# Fitting an antibody to a Variovorax monooxygenase

An asparagine on a helix of the target, an antibiotic biosynthesis monooxygenase from Variovorax, sat in a nest of hydrogen bonds from the starting antibody Fv. Every structure and binding outcome here was computed, not measured.

Target: MPPSLKSLGSAESALRANHHVIVVKLPIKAGCEDFFLARMAPVVEASQIEPGVLIYQLHRGTEDASEFVTYGLFTDHNAFEQHLNSAHVSNWLAGSSAWLAAPMVVSHYALHDAA

Starting design: VH: QVQLVQSGAEVKKPGSSVKVSCKASGYTFTSYYIHWVRQAPGQGLEWIGYINPSNGKTEYNQKFKDKATITADESTNTAYMELSSLRSEDTAVYYCARRISFHDYWGQGTLVTVSS VL: DIQMTQSPSTLSASVGDRVTITCSASSSVGVLHWYQQKPGKAPKLLIYTNFQPESGVPARFSGSGSGTEFTLTISSLQPDDFATYYCHQSKNNLWTFGQGTKVEVK

Modelled complex:
Amino acid sequence: MPPSLKSLGSAESALRANHHVIVVKLPIKAGCEDFFLARMAPVVEASQIEPGVLIYQLHRGTEDASEFVTYGLFTDHNAFEQHLNSAHVSNWLAGSSAWLAAPMVVSHYALHDAA
Amino acid sequence: QVQLVQSGAEVKKPGSSVKVSCKASGYTFTSYYIHWVRQAPGQGLEWIGYINPSNGKTEYNQKFKDKATITADESTNTAYMELSSLRSEDTAVYYCARRISFHDYWGQGTLVTVSS
Amino acid sequence: DIQMTQSPSTLSASVGDRVTITCSASSSVGVLHWYQQKPGKAPKLLIYTNFQPESGVPARFSGSGSGTEFTLTISSLQPDDFATYYCHQSKNNLWTFGQGTKVEVK
């Protein structure tokens, strides 16, 4: 179960203002989906236990089953940088051309409705 | 607008020290690392180290571990880098940078000249 | 200590040329960036995370490679592209730059 942001108090609302959301679109080569999922599973598990990672989830496209998205909620941008430069993410990126059909698309968001 | 504004040029004698400032504005100072990079005249870029302003944690390039001290002051949104025991080979432009994976912001650079 | 070696150190080229710069890492890295620097200016990010162009970077710039071997390509060199280029790795937040490649007018 992902943690609920709505359960945070007023002091923790101020901390949520620093939250950093990363959405990564992952287009996977047709026929490589099971290989990708096997390589991605340990990355998801390792990412979910990083101290500054509040949510880290892999989603599969309902209209295109070869398209995936990761959703990551980080306590701040430094937490995202630690995640990006971690061994588990770096090692995954180094091998990623084997299953990516096109470059991944990285989108950044900040919490809009913190107040 | 995100800005990193550094202190002005310095001329120093060998054996002295210098402290370069980097004042940040336009963003939440504690949410981003500040990195320091130097460039000697006509030379390439060398990474010195970083600070996490939220907790004061630093990491240094091994080459600069006994040369540089990086600090941050949350109350003024300012990072500092102090260089000790200056030698002529420390003559360089020193940059602060706020780096993220998809954008970065660099200070204008601070020339430190070490000469007798 | 991950060392980054760029090749060539200097490259003479004409407007319209295809330019290729290579960067070799002493051990595998997952994240590699490319910077452009003009005299008297701070470095400017061109390509982040191997092949993602920075906002406003012209389409003629592209990055490729993985693991230990990376390439920056300028498909048709323009007058604004004469500059020094650096590769940069950031594994474990410990930065290393290549020594630079100066692209100059032939």
């Amino acid at each position: 179960m992902p943690p609920s942001l709505k359960s945070l108090g007023s002091a923790e609302s101020a901390l949520r203002a620093n939250h950093h959301v990363i959405v990564v679109k992952l287009p996977i080569k047709a026929g490589c989906e099971d290989f990708f999922l096997a390589r991605m599973a340990p990355v998801v598990e390792a990412s979910q236990i990083e101290p500054g990672v509040l949510i880290y989830q892999l989603h599969r496209g309902t209209e295109d089953a070869s398209e995936f998205v990761t959703y990551g909620l980080f306590t701040d941008h430094n937490a995202f940088e630690q995640h990006l430069n971690s061994a588990h993410v770096s090692n995954w990126l180094a091998g990623s051309s084997a299953w990516l059909a096109a470059p991944m698309v990285v989108s950044h968001y900040a919490l809009h409705d913190a107040a | 607008q995100v800005q990193l504004v550094q202190s002005g040029a310095e001329v120093k004698k060998p054996g002295s020290s210098v402290k370069v400032s980097c004042k940040a504005s336009g963003y939440t100072f504690t949410s981003y690392y500040i990195h320091w990079v130097r460039q000697a005249p006509g030379q390439g870029l060398e990474w010195i180290g970083y600070i996490n302003p939220s907790n004061g944690k630093t990491e240094y390039n091994q080459k600069f571990k006994d040369k540089a001290t990086i600090t941050a002051d949350e109350s003024t949104n300012t990072a500092y880098m102090e260089l000790s025991s200056l030698r002529s080979e420390d003559t360089a432009v020193y940059y602060c940078a706020r780096r993220i994976s998809f954008h970065d912001y660099w200070g204008q650079g601070t020339l430190v000249t070490v000469s007798s | 200590d991950i060392q980054m070696t760029q090749s060539p150190s200097t490259l003479s080229a004409s407007v319209g040329d295809r330019v290729t710069i290579t960067c070799s890492a002493s051990s595998s890295v997952g994240v590699l960036h490319w910077y452009q620097q003009k005299p008297g200016k701070a470095p400017k990010l061109l390509i982040y995370t191997n092949f993602q162009p920075e906002s406003g970077v012209p389409a003629r710039f592209s990055g490729s490679g993985s693991g230990t071997e990376f390439t920056l390509t300028i498909s048709s060199l323009q007058p604004d592209d004469f500059a020094t280029y650096y590769c940069h790795q950031s594994k474990n937040n410990l930065w290393t730059f290549g020594q630079g490649t100066k692209v100059e007018v032939k």

Numbering is sequential along each chain, not an antibody scheme.

## Candidate 1

With heavy-chain isoleucine 100 to proline and serine 101 to asparagine, plus light-chain valine 29 to isoleucine, the complex was predicted to form less readily than at the start. Heavy-chain Ile100 had rested against target His77, while the other two residues only grazed the target. No reliable pose emerged to explain the decline.

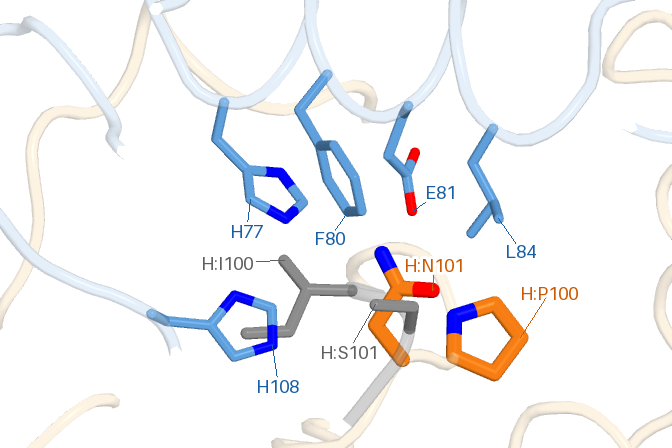
Heavy-chain isoleucine 100 to proline and serine 101 to asparagine on the earlier pose, with old side chains gray, new ones orange and target residues, including His77 and His108, blue. Each close-up shows one of several predicted models, with close polar atoms joined by dashes; some don't hold up in repeat predictions, and the text doesn't count them.

## Candidate 2

Heavy-chain tyrosine 32 to arginine with light-chain serine 28 to aspartate performed worse in prediction than the working design, still the starting sequence. The tyrosine had leaned on target His77, and the serine had brushed target Ala94. Losing an aromatic contact may have hurt, but the new arrangement was uncertain.

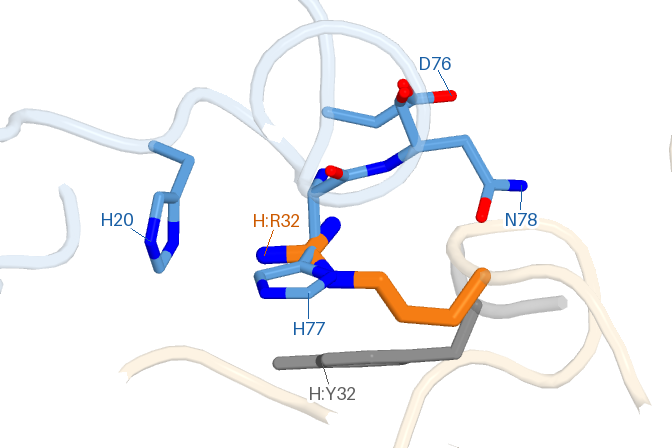
Heavy-chain tyrosine 32 to arginine on the earlier pose, near target His20 and His77.

## Candidate 3

Heavy-chain tyrosine 32 to asparagine with light-chain glycine 30 to tyrosine was compared with the working design, and its predicted binding was worse. It removed the ring beside target His77 and added bulk near target Ser90, Leu93 and Ala94. Neither replacement could be singled out, and the pose was unresolved.

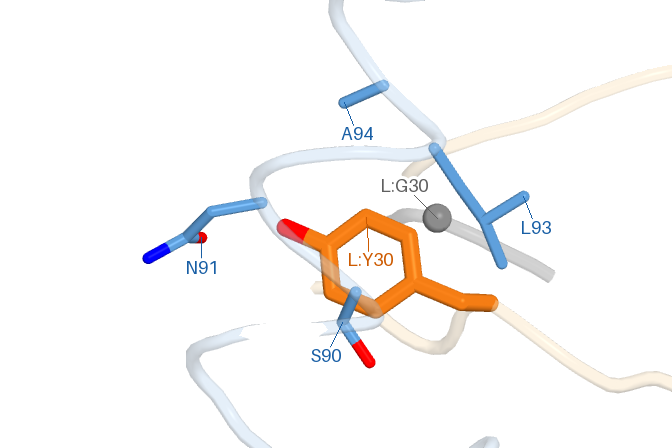
Light-chain glycine 30 to tyrosine, near target Ser90, Leu93 and Ala94.

## Candidate 4

Heavy-chain asparagine 52 to tyrosine with light-chain valine 31 to lysine seemed unfavorable to modelled binding. The asparagine had hydrogen-bonded to target Asn78, and the valine had nestled against target Leu84. A charge might suit that greasy neighbor poorly, though no dependable structure confirmed it.

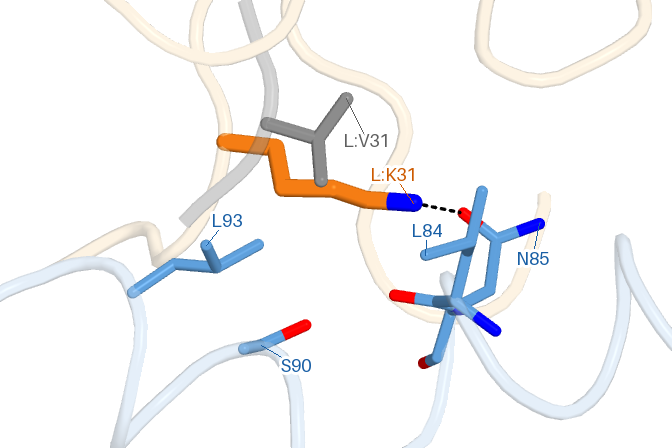
Light-chain valine 31 to lysine, near target Leu84 and Asn85.

## Candidate 5

After heavy-chain threonine 30 to asparagine and light-chain glycine 30 to asparagine, the complex was expected to form less readily. The threonine had bonded to target Asn78 through its backbone, and the glycine had only skimmed the target. With the new pose in doubt, those contacts explained little.

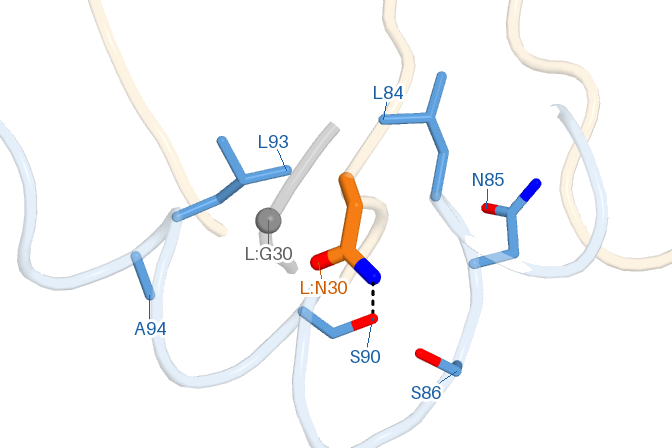
Light-chain glycine 30 to asparagine, near target Asn85, Ser90 and Leu93.

## Candidate 6

Heavy-chain serine 101 to asparagine, alone, was predicted to perform worse than the working design. The serine had lightly touched target His77, Phe80, Leu84 and His108. A longer amide may have crowded that space, although its placement was unclear.

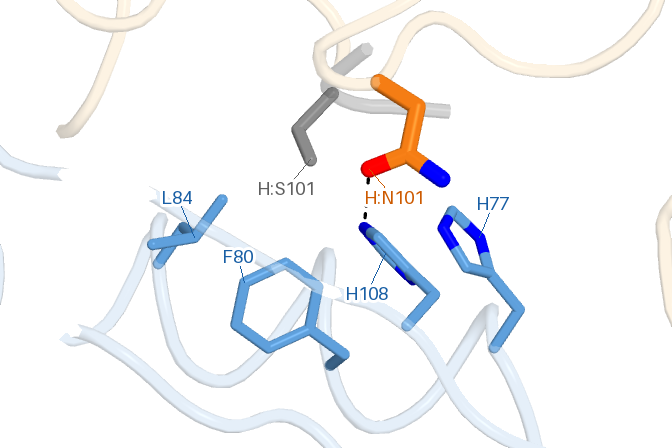
Heavy-chain serine 101 to asparagine, among target His77, Phe80, Leu84 and His108.

## Candidate 7

Heavy-chain lysine 57 to aspartate was combined with light-chain valine 29 to isoleucine and glutamine 52 to glutamate. Computed binding was better, and this became the working design.

Light-chain Glu52 made a backbone-to-backbone hydrogen bond with target Met104, which the glutamine had merely grazed, and lay against target Val105. The new aspartate made no lasting contact, and the isoleucine very little. As the pose shifted, the first heavy-chain loop traded backbone bonds to target Asn78 for contacts including target Ala17 and His20. No single replacement could take the credit.

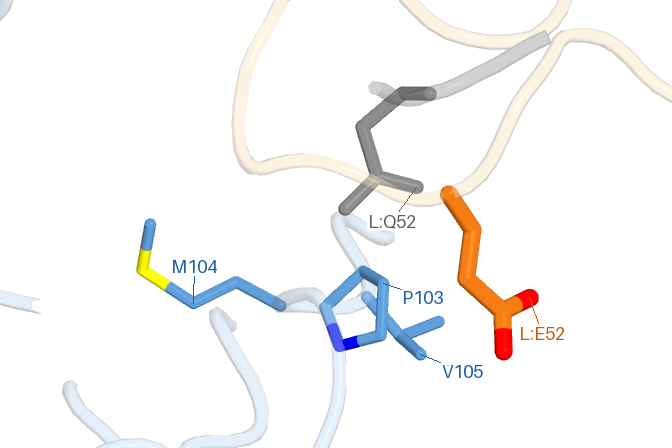
Light-chain glutamine 52 to glutamate, beside target Pro103, Met104 and Val105.

## Candidate 8

Heavy-chain serine 101 to asparagine, placed in the new working design, appeared unfavorable to predicted binding. Here the serine had both touched and hydrogen-bonded to target His108. The variant had no trustworthy pose, but the repeated decline suggested that a small hydroxyl fitted better than an amide.

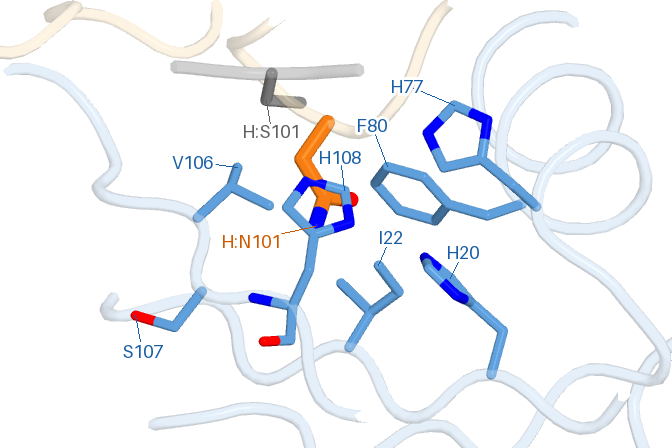
Heavy-chain serine 101 to asparagine on the earlier pose, near target His77 and His108.

## Candidate 9

With heavy-chain threonine 28 to histidine and light-chain phenylalanine 51 to tryptophan, the complex was predicted to form far less readily. The threonine had scarcely reached target Ala17, whereas the phenylalanine had sat against target Leu84, Met104 and Val106. Tryptophan may have been too large for that hydrophobic patch, but the pose was unsettled and neither replacement was tested alone.

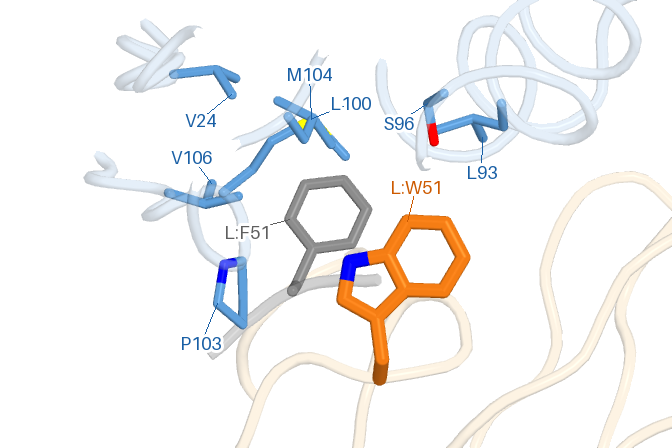
Light-chain phenylalanine 51 to tryptophan on the earlier pose, near target Met104 and Val106.

## Candidate 10

Heavy-chain serine 101 to histidine with light-chain glycine 30 to tryptophan performed far worse in prediction than the working design. Rings replaced two small residues, one bonded to target His108 and one close to target Asn85 and Ser90. Crowding was plausible, though no credible pose was available to show it.

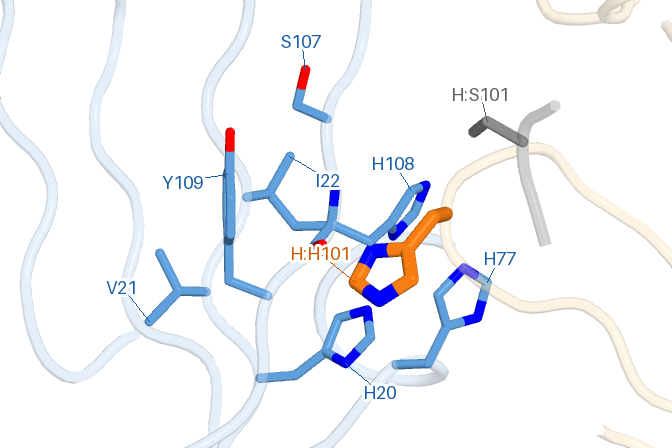
Heavy-chain serine 101 to histidine on the earlier pose, near target His20, His77 and His108.

## Candidate 11

Light-chain asparagine 50 to phenylalanine was set against the working design. Its predicted binding was far better, and it was carried forward.

The backbone bond to target Met104 survived, while the new ring settled against target Leu93. Covering a leucine with a nonpolar ring probably drove the gain. The pose also moved, restoring heavy-chain backbone bonds to target Asn78 and giving up contacts with target Ala17 and His20.

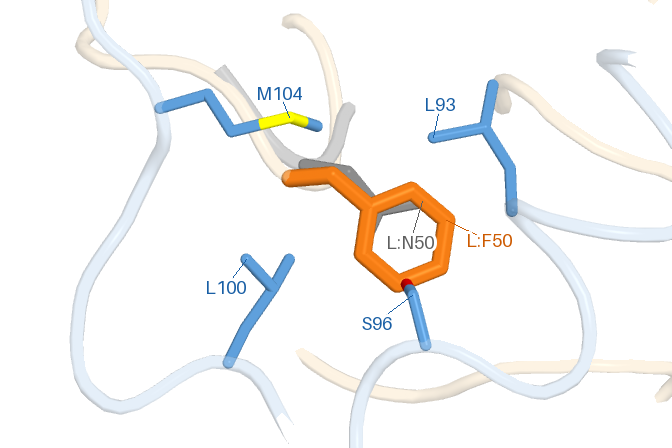
Light-chain asparagine 50 to phenylalanine, near target Leu93 and Met104.

## Candidate 12

Heavy-chain aspartate 57 to lysine and isoleucine 100 to proline, with light-chain glutamate 52 to tyrosine, seemed strongly unfavorable to modelled binding. In a shifted pose, the tyrosine met target Ser96 and Pro103 instead of Met104 and Val105. The proline only brushed target His77, and the lysine made no stable contact. Losing the backbone bond to target Met104 or the isoleucine's packing could each have mattered.

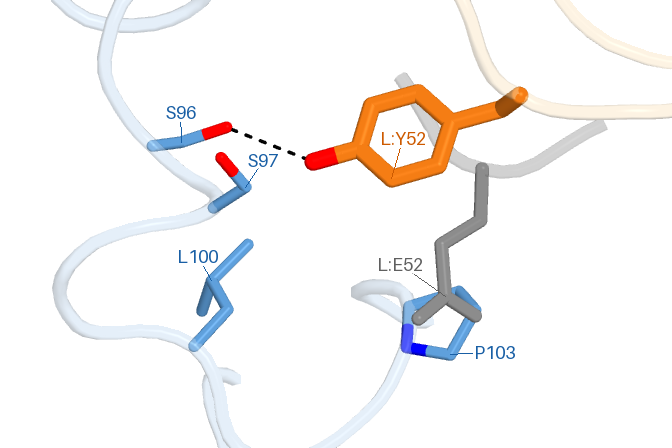
Light-chain glutamate 52 to tyrosine near target Ser96 and Pro103, with the old binder laid onto the new pose.

## Candidate 13

After heavy-chain isoleucine 100 to asparagine, plus light-chain phenylalanine 50 to methionine and phenylalanine 51 to tyrosine, the complex was expected to form far less readily. The pose shifted, and both light-chain positions lost hold of target Met104 while keeping their other partners. The asparagine hardly touched target His77, so both chains may have contributed.

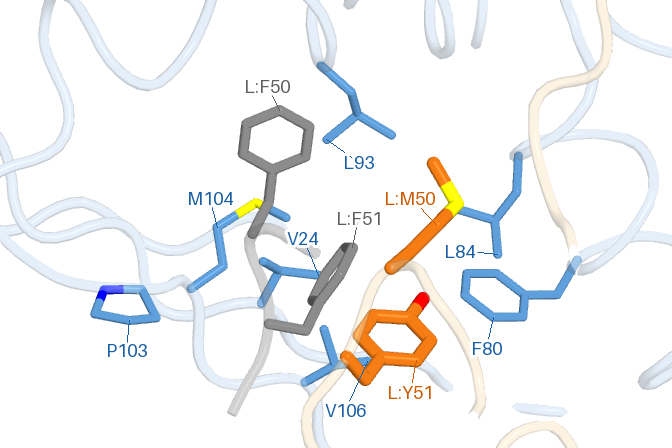
Light-chain phenylalanine 50 to methionine and phenylalanine 51 to tyrosine, near target Leu84, Leu93 and Met104.

## Candidate 14

The form with light-chain valine 31 to isoleucine, phenylalanine 50 to leucine and phenylalanine 51 to tyrosine was predicted to perform far worse. The isoleucine added a contact with target Leu93, but light-chain positions 50 to 52 let go of the target strand from Met104 to Val106. New backbone bonds to target Ser90 apparently could not compensate.

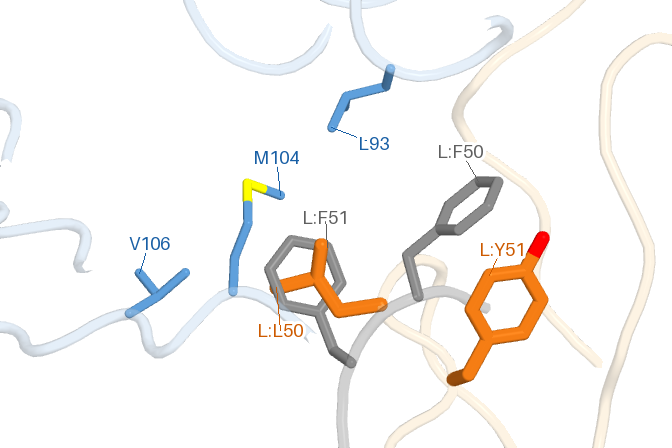
Light-chain phenylalanine 50 to leucine and phenylalanine 51 to tyrosine near target Leu93, Met104 and Val106, with the old binder laid onto the new pose.

## Candidate 15

Light-chain tyrosine 48 to glutamate with glutamate 52 to glutamine was weighed against the working design. Computed binding was better, and both replacements were kept.

The restored glutamine held target Met104 and Val105 just as glutamate had, so those contacts did not appear to need a charge. The framework tyrosine had grazed target Leu84, and its successor had no steady partner. The contacts did not explain the gain.

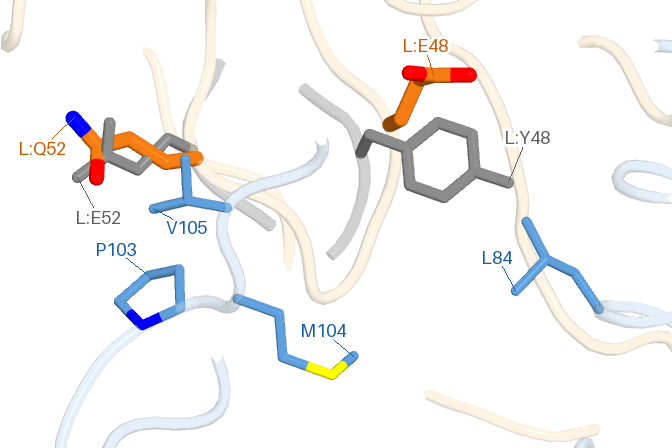
Light-chain tyrosine 48 to glutamate and glutamate 52 to glutamine, with target Leu84, Met104 and Val105.

## Candidate 16

Heavy-chain serine 31 to glycine with tyrosine 32 to serine seemed inconsequential for predicted binding, and the working design stayed as it was. The glycine's backbone bonded to target Asn18, the old serine's partner. The tyrosine's contacts with target His20 and His77 vanished, while light-chain Ser90 gained one with target Glu81. The ring therefore looked dispensable in this setting.

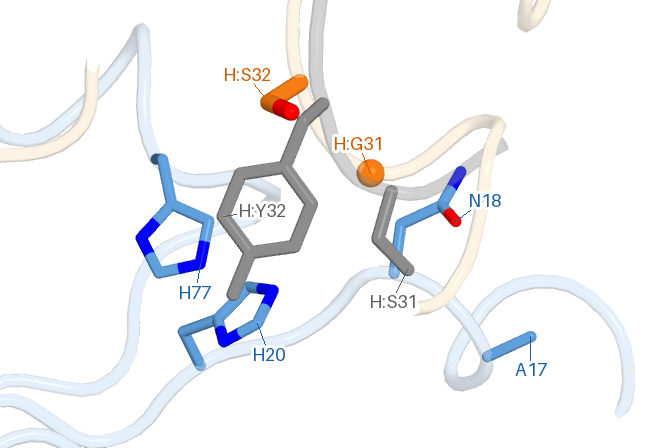
Heavy-chain serine 31 to glycine and tyrosine 32 to serine, near target Asn18, His20 and His77.

## Candidate 17

With heavy-chain isoleucine 100 to phenylalanine, plus light-chain glycine 30 to isoleucine and serine 90 to asparagine, the complex was predicted to form far less readily. The phenylalanine and asparagine kept their predecessors' partners. Light-chain Ile30 pressed against target Ser90 and Leu93 but lacked glycine's backbone bonds to target Asn85 and Ser90, and light-chain Val31 came off target Leu84. Added bulk may have displaced that loop.

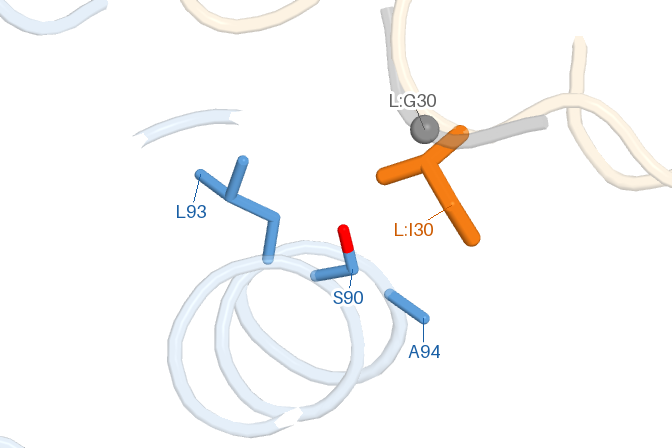
Light-chain glycine 30 to isoleucine near target Ser90 and Leu93, with the old binder laid onto the new pose.

## Candidate 18

Light-chain phenylalanine 50 to leucine performed worse in prediction than the working design. Leucine kept the contacts with target Leu93 and Met104, but light-chain Val31 and Phe51 both lost target Leu84, and hydrogen bonds rearranged elsewhere. The broader ring may have helped seat its neighbors.

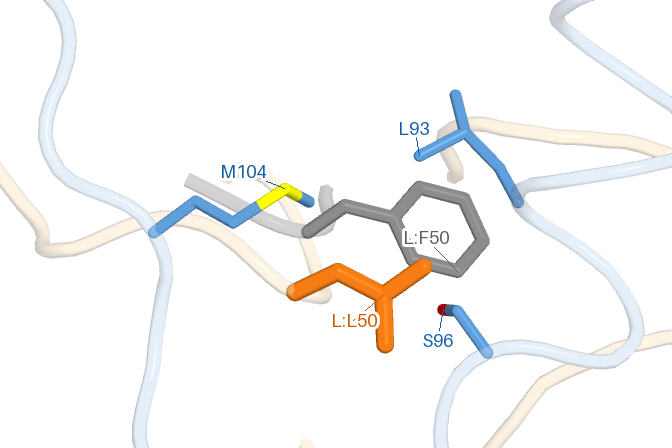
Light-chain phenylalanine 50 to leucine, near target Leu93, Ser96 and Met104.

## What this target wants

Candidate 15 was the best overall, with a confidently modelled interface and far better predicted binding than the start. It carried heavy-chain lysine 57 to aspartate and light-chain valine 29 to isoleucine, tyrosine 48 to glutamate and asparagine 50 to phenylalanine.

Final design: VH: QVQLVQSGAEVKKPGSSVKVSCKASGYTFTSYYIHWVRQAPGQGLEWIGYINPSNGDTEYNQKFKDKATITADESTNTAYMELSSLRSEDTAVYYCARRISFHDYWGQGTLVTVSS VL: DIQMTQSPSTLSASVGDRVTITCSASSSIGVLHWYQQKPGKAPKLLIETFFQPESGVPARFSGSGSGTEFTLTISSLQPDDFATYYCHQSKNNLWTFGQGTKVEVK

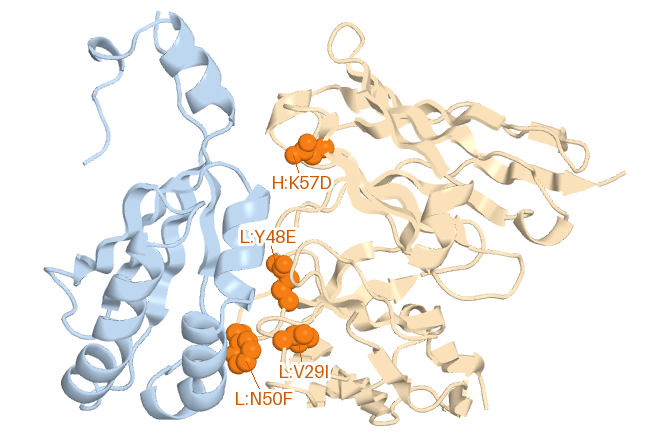
The final complex, with the target pale blue, the binder pale orange and side chains that differ from the start as orange spheres.

The predictions favored hydrophobic cover over target Leu84, Leu93, Met104 and Val106, supplied by light-chain Val31, Phe50 and Phe51. The clearest evidence was at light-chain position 50, where phenylalanine beat both asparagine and leucine in single replacements. Backbone bonds from light-chain Phe50 and Gln52 to target Met104 completed that patch.

On the heavy chain, they favored nonpolar Ile100 against target His77 and His108, with a small serine at 101. Polar contacts also remained, though never directly tested: heavy-chain Tyr33 and light-chain Asn93 bonded to target Asn78, and heavy-chain Arg99 formed a salt bridge with target Glu81.

The predictions argued directly against asparagine at heavy-chain position 101. More tentatively, since these came with other replacements, they discouraged replacing heavy-chain Ile100, enlarging light-chain Gly30, putting a charge at light-chain position 31, or swapping light-chain Phe51 for a larger or more polar ring.